Side-chain substitutions in a nanobody against VNG_1401C

A lone arginine stood among glutamates, an aspartate and several nonpolar side chains on one surface of the target, the UPF0179 protein VNG_1401C from Halobacterium salinarum. All structures and binding effects described here were computed, and none was measured.

Target sequence: MPITLLGPRLADPGTEFVYHGPADDCEGCPYRQQCLNLTEGVRYEVTDVREGGQVLDCAVHDEGAVAVDVEPTTIPATVPSKGAYAGSKGKLAGPCPHTECPSHEFCEPAGASFDTEYQIAEIDGEPPHDHCALDRDLTLVEFAPAER

Starting nanobody (VHH) sequence: AVQLQASGGGFVQPGGSLRLSCAASGFSSSSSSMGWFRQAPGKEREFVSAISRYGISTYYADSVKGRFTISRDNSKNTVYLQMNSLRAEDTATYYCARIRLRFPGSLISESDVDVWGQGTQVTVSS

This is the structural model for those sequences.
């Protein structure tokens, strides 16, 4: 189970975040290995807080850092409904110019590429839009956690 | 440790109402589909209701549709089952569950559950 360092505000079980890579200031940090243990672009969930939430000195986090256990979590995404079930593979349906659509964040999710086929880990059901402006038939799913 | 704590059961007359609560610990309830099953004496445990990870989709067994409402409060890491118009046939132990949906719009069964809560008793008697 990977361990990483988060600011105290994020160090609660259930917090999710997308890892964007190390900050420049991390190069001098004595805990750099924990900061670099994650895969860039992957969504993680905090599963436990280490050592009672002891705050450590860290150059990146102004209020220090707390050691936490994390694990990769799924990426919520819309896919074409045809063939969408747990255990199948799916791809994003393609980009969408309608940024005001309530589903847009699932049609262009952070951490997923339009060119990549993903294992579908779970079905979430109907997406939040009433009607897709591109006339797509979409299902909200969870793509399996990415691997490096 | 991952745990689900169900509460809110009790004795109620037919036509009455109860609200069950399921508090999650060791994970965010918003990171999974959640639901309720029930088991009457001498019967198999059956699906009652579920709510999807983001609260967009709700699912109900035909026997409770229109009378029960599932909801979630992510700030309290809790899922609720509002049970109205209760009938004697609703008498059962109610179990909160973390559910992994496999198919869109399909039946939800015990095989879709990866975490069970402790049961809470609901008794509906005239």
């Amino acid at each position: 189970m990977p361990i990483t360092l988060l600011g105290p505000r994020l160090a609660d079980p259930g917090t999710e975040f997308v890892y964007h890579g190390p900050a420049d200031d991390c190069e001098g940090c004595p805990y750099r290995q924990q900061c670099l243990n994650l895969t860039e672009g992957v969504r993680y969930e905090v599963t436990d807080v280490r050592e009672g939430g002891q705050v450590l000195d860290c150059a990146v986090h102004d209020e220090g850092a707390v050691a936490v256990d994390v694990e990769p979590t799924t990426i919520p995404a819309t896919v074409p409904s045809k063939g969408a079930y747990a255990g199948s593979k799916g791809k994003l349906a393609g980009p969408c110019p309608h940024t005001e659509c309530p589903s847009h964040e699932f049609c262009e999710p952070a951490g997923a590429s339009f060119d990549t086929e993903y294992q579908i880990a779970e079905i979430d059901g109907e997406p939040p839009h009433d009607h897709c402006a591109l006339d797509r038939d979409l299902t909200l799913v969870e793509f399996a956690p990415a691997e490096r | 440790a991952v745990q689900l704590q169900a509460s809110g059961g009790g004795f109620v007359q037919p036509g009455g109402s109860l609200r069950l609560s399921c508090a999650a610990s060791g994970f965010s309830s918003s990171s999974s589909s959640m639901g309720w099953f029930r088991q009457a004496p001498g019967k198999e445990r059956e699906f009652v209701s579920a709510i999807s990870r983001y609260g967009i989709s709700t699912y109900y067994a035909d026997s409770v549709k229109g009378r029960f409402t599932i909801s979630r409060d992510n700030s309290k890491n809790t899922v609720y089952l509002q049970m109205n118009s209760l009938r004697a046939e609703d008498t059962a132990t109610y179990y909160c569950a973390r559910i992994r949906l496999r198919f869109p719009g399909s039946l939800i069964s015990e095989s879709d559950v990866d975490v069970w809560g402790q049961g809470t008793q609901v008794t509906v008697s005239s």

Residues are numbered sequentially along each chain, without an antibody numbering scheme. Each round was built on and compared with the working design, meaning the best one up to that point. Initially this was the starting nanobody, which the model could not place reliably on the target.

Round 1 combined S28T in CDR1 with I99V, F103Y and I108P in CDR3, and was predicted to be neutral. The nanobody had no dependable placement before or after, so there were no contacts to interpret. The substitutions were set aside.

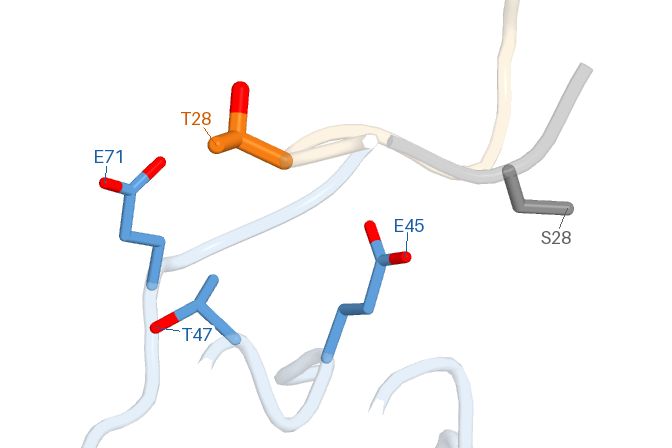
S28T near target E45, T47 and E71, with the old binder laid onto the new pose, the old side chain in gray, the new one in orange and target residues in blue. In every panel, a dashed line is a polar contact in that particular model; the description keeps to bonds found in a majority of the models.

Round 2 paired R100V with I108P and was expected neither to help nor to hurt. Removing a charge from CDR3 and restricting its backbone with proline left the binding mode unresolved, and the starting sequence remained the working design.

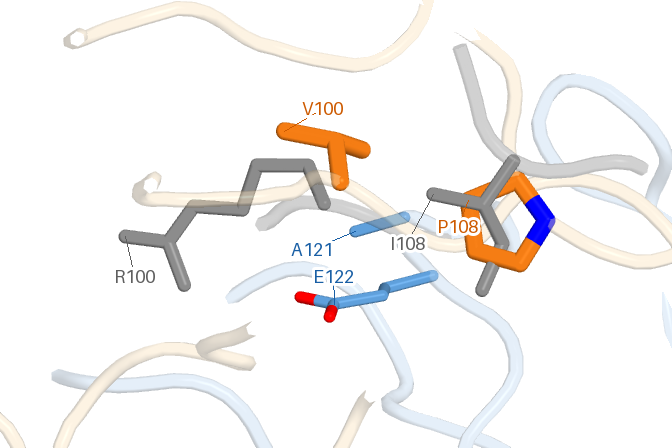
R100V and I108P, shown with target A121 and E122.

Round 3 introduced Y54R in CDR2 and F103Y in CDR3, and was predicted to be beneficial. A well-defined complex appeared. Binder R54 formed salt bridges with target E16 and E142, hydrogen-bonded to the backbone of target T74, and lay against target P76 and E142. Binder Y103 rested on target Y85.

A long, positive side chain plausibly suited this acidic patch, despite the like charge of target R43 nearby. The substitutions arrived together, so neither could take sole credit. Both entered the working design.

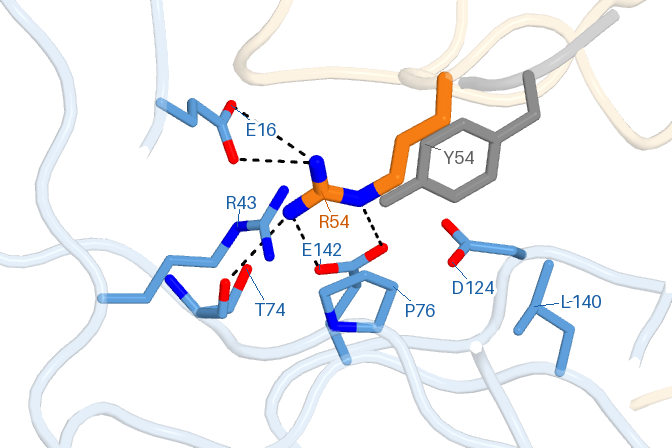
Y54R among target E16, R43, T74, P76 and E142.

Round 4 tested S28V, which was predicted to be neutral. Serine and valine each only grazed target E45, suggesting that little depended on that contact. Elsewhere, binder L101 lost its backbone hydrogen bond and packing with target I123, at no evident net cost. The working design kept serine.

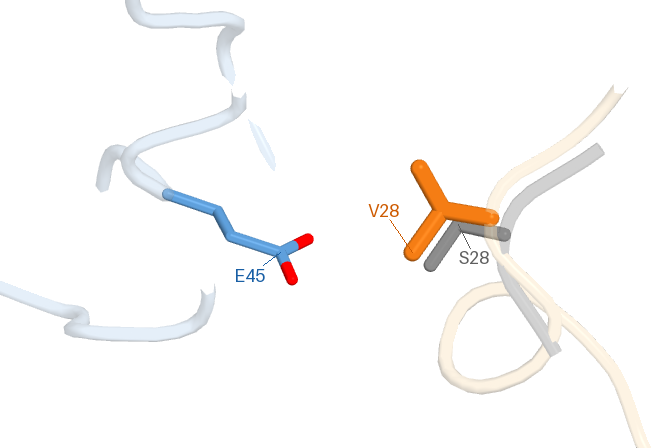
S28V beside target E45.

Round 5 made S57N and R100V, and the result was far less likely to bind, by the model. Binder S57 had sat against target G125 and hydrogen-bonded to the backbone of target E126, while binder R100 had lacked a steady partner. The variant could not be placed reliably, which left the responsibility unclear. It was dropped.

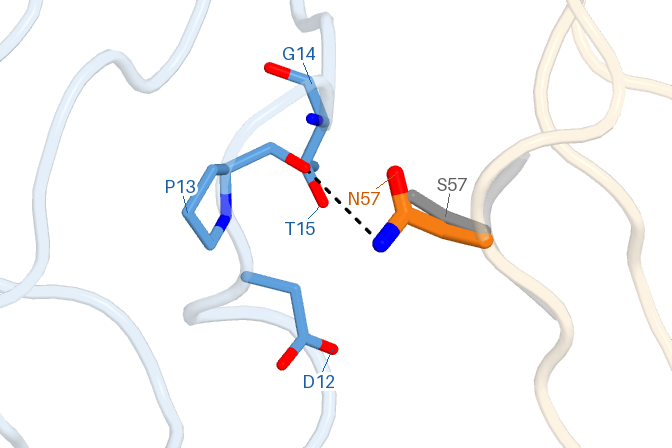
S57N with target D12, P13, G14 and T15, the old binder overlaid on the new pose.

Round 6 brought together S28T, R54Y, R102L and I108P, and was predicted to be strongly deleterious. The defined binding mode disappeared. Tyrosine could not reproduce the salt bridges of binder R54, which offered one explanation. However, binder R102 had also touched target A86 and shared a backbone hydrogen bond with it. None of the substitutions was kept.

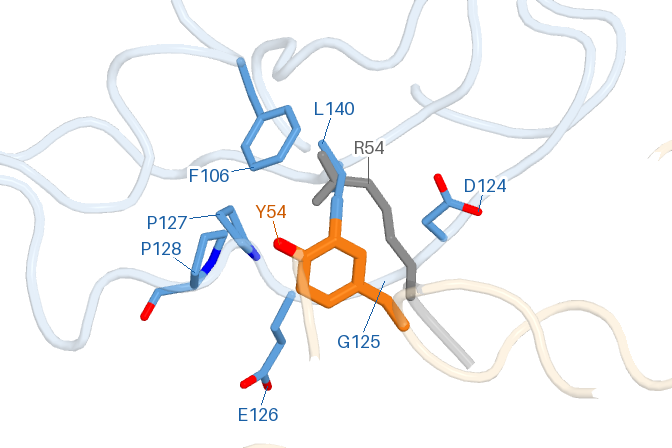
R54Y near target F106, D124, P128 and L140, the old binder overlaid on the new pose.

Round 7 tried R54Y, I99V, R102L and I108P, a set expected to hurt badly. Binder I99 and I108 had made no lasting target contact, so suspicion fell more naturally on the two arginines, both of which had been in the interface. No trustworthy complex emerged, and the working design stood.

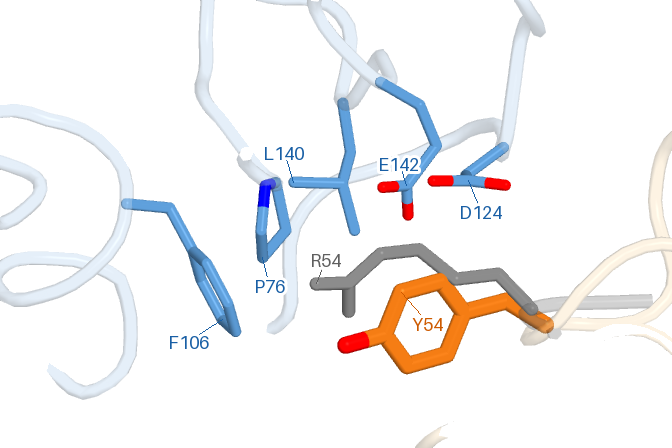
R54Y with target P76, F106, D124, L140 and E142, the old binder overlaid on the new pose.

Round 8 isolated R100V, which was predicted to be deleterious. The arginine had held no steady contact, and valine only brushed target A121 and E122. Binder S28 gained a hydrogen bond to target E45, but binder R54, I56 and P104 lost their packing against target E142, P128 and I123, respectively. Arginine may have supported the loop's shape or complemented the target's negative charge, and it was retained.

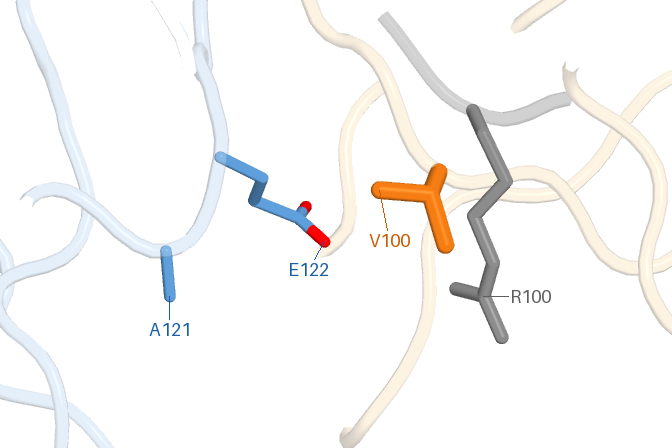
R100V beside target A121 and E122.

Round 9 combined R54Y with I99V and left the nanobody much less likely to bind, by the model. The placement became uncertain even with binder R102 intact. This strengthened the inference that the salt bridges to target E16 and E142 mattered, although a contribution from I99V could not be excluded. The pair was discarded.

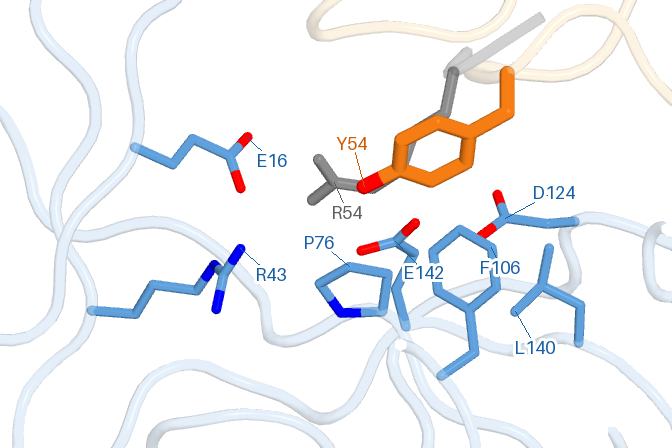
R54Y among target E16, R43, P76, D124 and E142.

Round 10 made R53N, S57A, L101H and R102F, and was predicted to be highly deleterious. Binder R53 had formed a salt bridge with target E122 and hydrogen bonds with target T73 and T74. Asparagine lacked its charge and reach, while alanine removed the hydroxyl of binder S57. Binder L101 and R102 had made backbone hydrogen bonds with target I123 and A86. With so much altered and no reliable complex left, no single cause could be assigned, and nothing was carried forward.

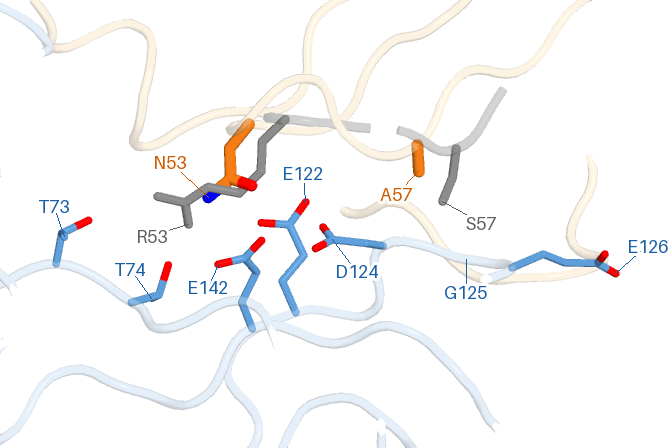
R53N and S57A with target T73, T74, E122, G125 and E126.

Round 11 tested R54D alone, and it was expected to hurt severely. A short, negative side chain replaced the long, positive one that had bridged target E16 and E142, and the model no longer settled on a binding mode. Lost salt bridges and charge repulsion were the likely reasons. Arginine stayed.

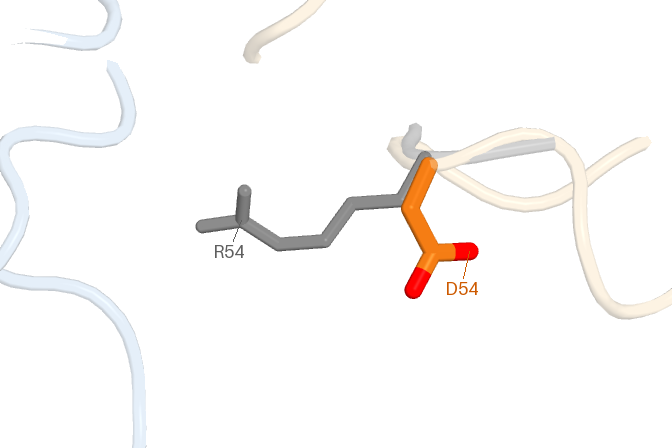
R54D with the old binder overlaid on the new pose and no target residue near enough to draw.

Round 12 tried S57L, which was predicted to be strongly deleterious. Leucine could not replace the serine's hydrogen bond to the backbone of target E126, and its branched, nonpolar bulk may have fitted poorly against target G125. The variant had no credible placement and was dropped.

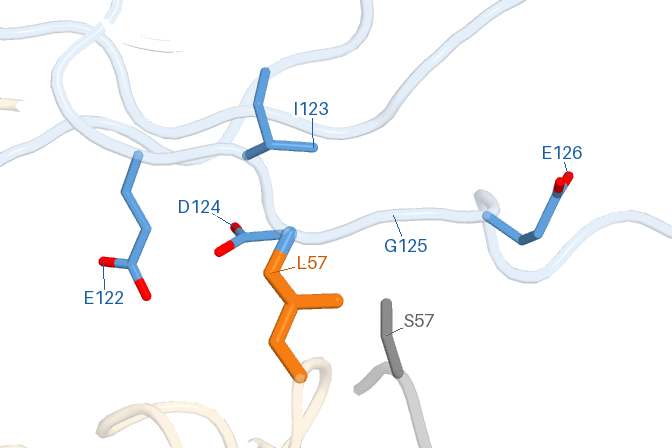
S57L alongside target residues E122 through E126.

Round 13 combined S28T, S33A, R54Y and I108P, and was expected to hurt. A defined complex survived, with binder Y54 lying against target P76, D124 and L140 and hydrogen-bonding to target E142. Binder A33 skimmed target E122, while binder T28 and P108 had no steady partners.

Binder R53 gained a salt bridge to target D124 but lost its hydrogen bond to target T74, and binder I56 came away from target F106. Tyrosine could evidently fit here, though it seemed an incomplete replacement for a positive charge. The working design was unchanged.

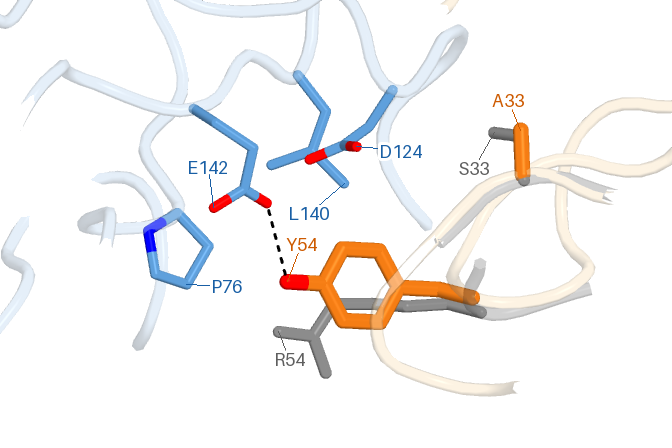
R54Y and S33A with target P76, D124, L140 and E142, the old binder overlaid on the new pose.

Round 14 introduced S30Y, S32F, S52T and R102L, giving a variant far less likely to bind, by the model. The two CDR1 serines had made little or no target contact, whereas binder S52 had rested on target D124 and binder R102 on target A86. Crowding by the enlarged side chains was possible, but there was no dependable structure in which to check. All four were dropped.

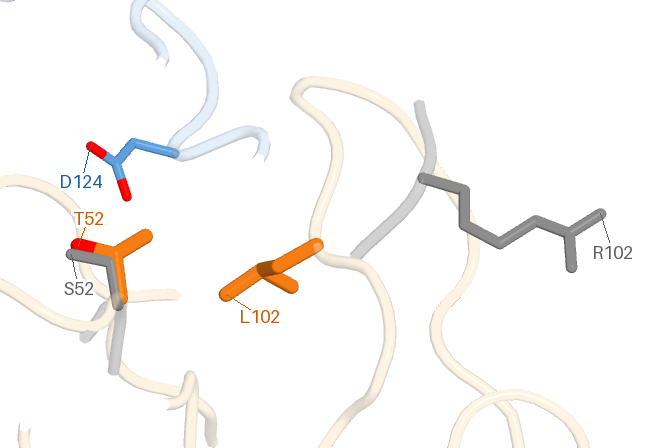
R102L and S52T with target D124, the old binder overlaid on the new pose.

Round 15 paired R54W with P104V and was expected to hurt greatly. Tryptophan offered bulk but no charge for the target's glutamates, and valine replaced a proline that had nestled against target A84, I123 and T139. Either could have cost the nanobody its defined placement, and neither was kept.

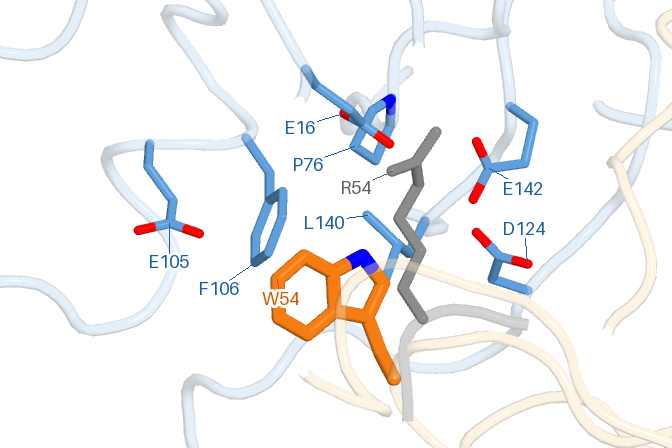
R54W among target E16, P76, F106, L140 and E142.

Round 16 tested P104L, which was predicted to be deleterious. The proline's packing against target A84, I123 and T139 gave way to an uncertain binding mode. Since leucine is also nonpolar, the compact ring or its restraint on the CDR3 backbone probably mattered more than hydrophobicity alone. Proline was retained.

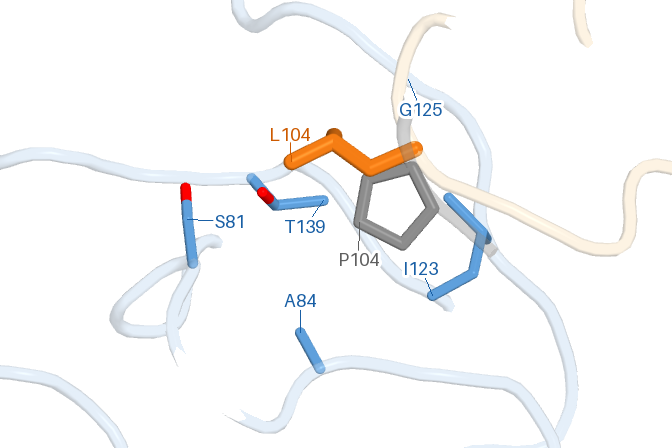
P104L near target A84, I123 and T139.

Round 17 combined S28V, S57N, I99V and I108P, and was predicted to be strongly beneficial. Binder N57 hydrogen-bonded to the backbones of target D124 and E126 and to the D124 side chain, while lying along that whole stretch. Binder V28 now packed against target P13, binder V99 just reached target E122, and binder P108 had no steady contact. Elsewhere, binder R100 gained a hydrogen bond to the backbone of target A121, and binder R54 lost its packing against target E142.

An amide can both donate and accept hydrogen bonds, which plausibly suited this exposed backbone. Still, S57N had fared very poorly alongside R100V, and S28V alone had been neutral, so the gain belonged to the combination. All four joined the working design.

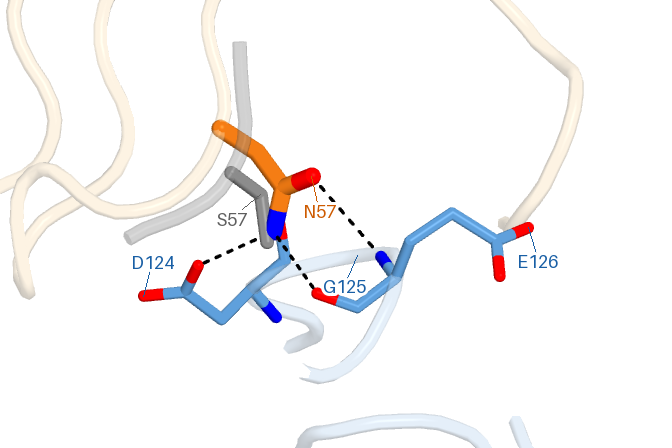
S57N beside target D124, G125 and E126.

Round 18 made I56F in CDR2 and was expected to help slightly. Phenylalanine met the same target residues as isoleucine, namely F106, P128 and L140, and its broad ring may have covered this hydrophobic patch a little more fully. Binder R53 also picked up a salt bridge to target E122, and binder R54 came to rest on target L140. The substitution was carried forward.

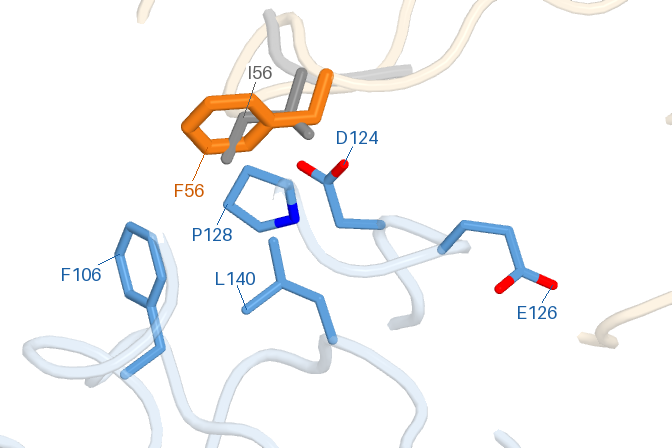
I56F with target F106, P128 and L140.

Round 19 made F56S and was predicted to be severely deleterious. Serine gave up the ring's packing and only grazed target D124 and L140. New hydrogen bonds appeared elsewhere, including from binder S30 and S33 to target E45 and E122. Meanwhile, binder V28 left target P13, binder S52 lost its hydrogen bond to target D124, and binder R53 lost a salt bridge to target E16. The added polar contacts apparently could not make up for these losses and the uncovered patch, and phenylalanine stayed.

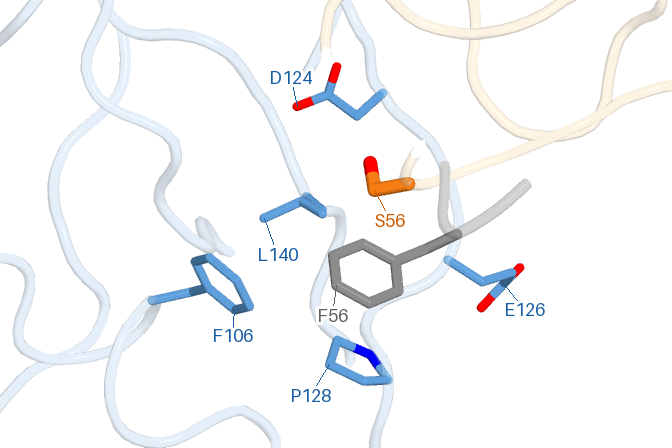
F56S with target F106, D124, P128 and L140.

The best design overall came from round 18 and carried S28V, Y54R, I56F, S57N, I99V, F103Y and I108P. It had a confidently predicted interface and was far more likely to bind than the starting nanobody, by the model.

Final sequence: AVQLQASGGGFVQPGGSLRLSCAASGFVSSSSSMGWFRQAPGKEREFVSAISRRGFNTYYADSVKGRFTISRDNSKNTVYLQMNSLRAEDTATYYCARVRLRYPGSLPSESDVDVWGQGTQVTVSS

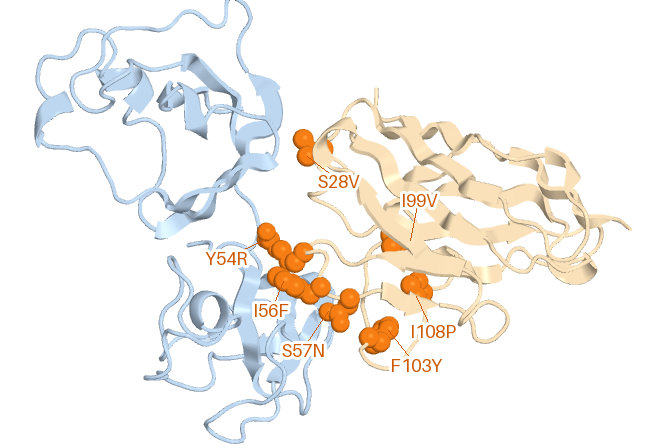
The final complex, with the target in pale blue, the binder in pale orange and the side chains that differ from the start as orange spheres.

Taken together, the predictions favored an interface led by CDR2. Arginines at binder positions 53 and 54 served the acidic cluster of target E16, E122 and E142, with the clearer evidence at 54. Binder position 56 called for a large hydrophobic side chain over target F106, P128 and L140, with phenylalanine narrowly ahead of isoleucine. Compact hydrogen-bonding residues, binder S52 and N57, suited the target stretch from D124 to E126.

In CDR3, the favored design made backbone hydrogen bonds from binder positions 101 and 102 to target I123 and A86, and set binder Y103 and P104 against target Y85. It also kept binder R100, which mattered even before it had a steady partner. In CDR1, binder V28 added packing at target P13 and G14.

The predictions argued against an acidic residue at binder position 54, serine at 56, leucine at 57 or 104, and valine at 100. Replacing binder R54 with an aromatic residue also fared poorly every time, although it was only tried alongside other substitutions.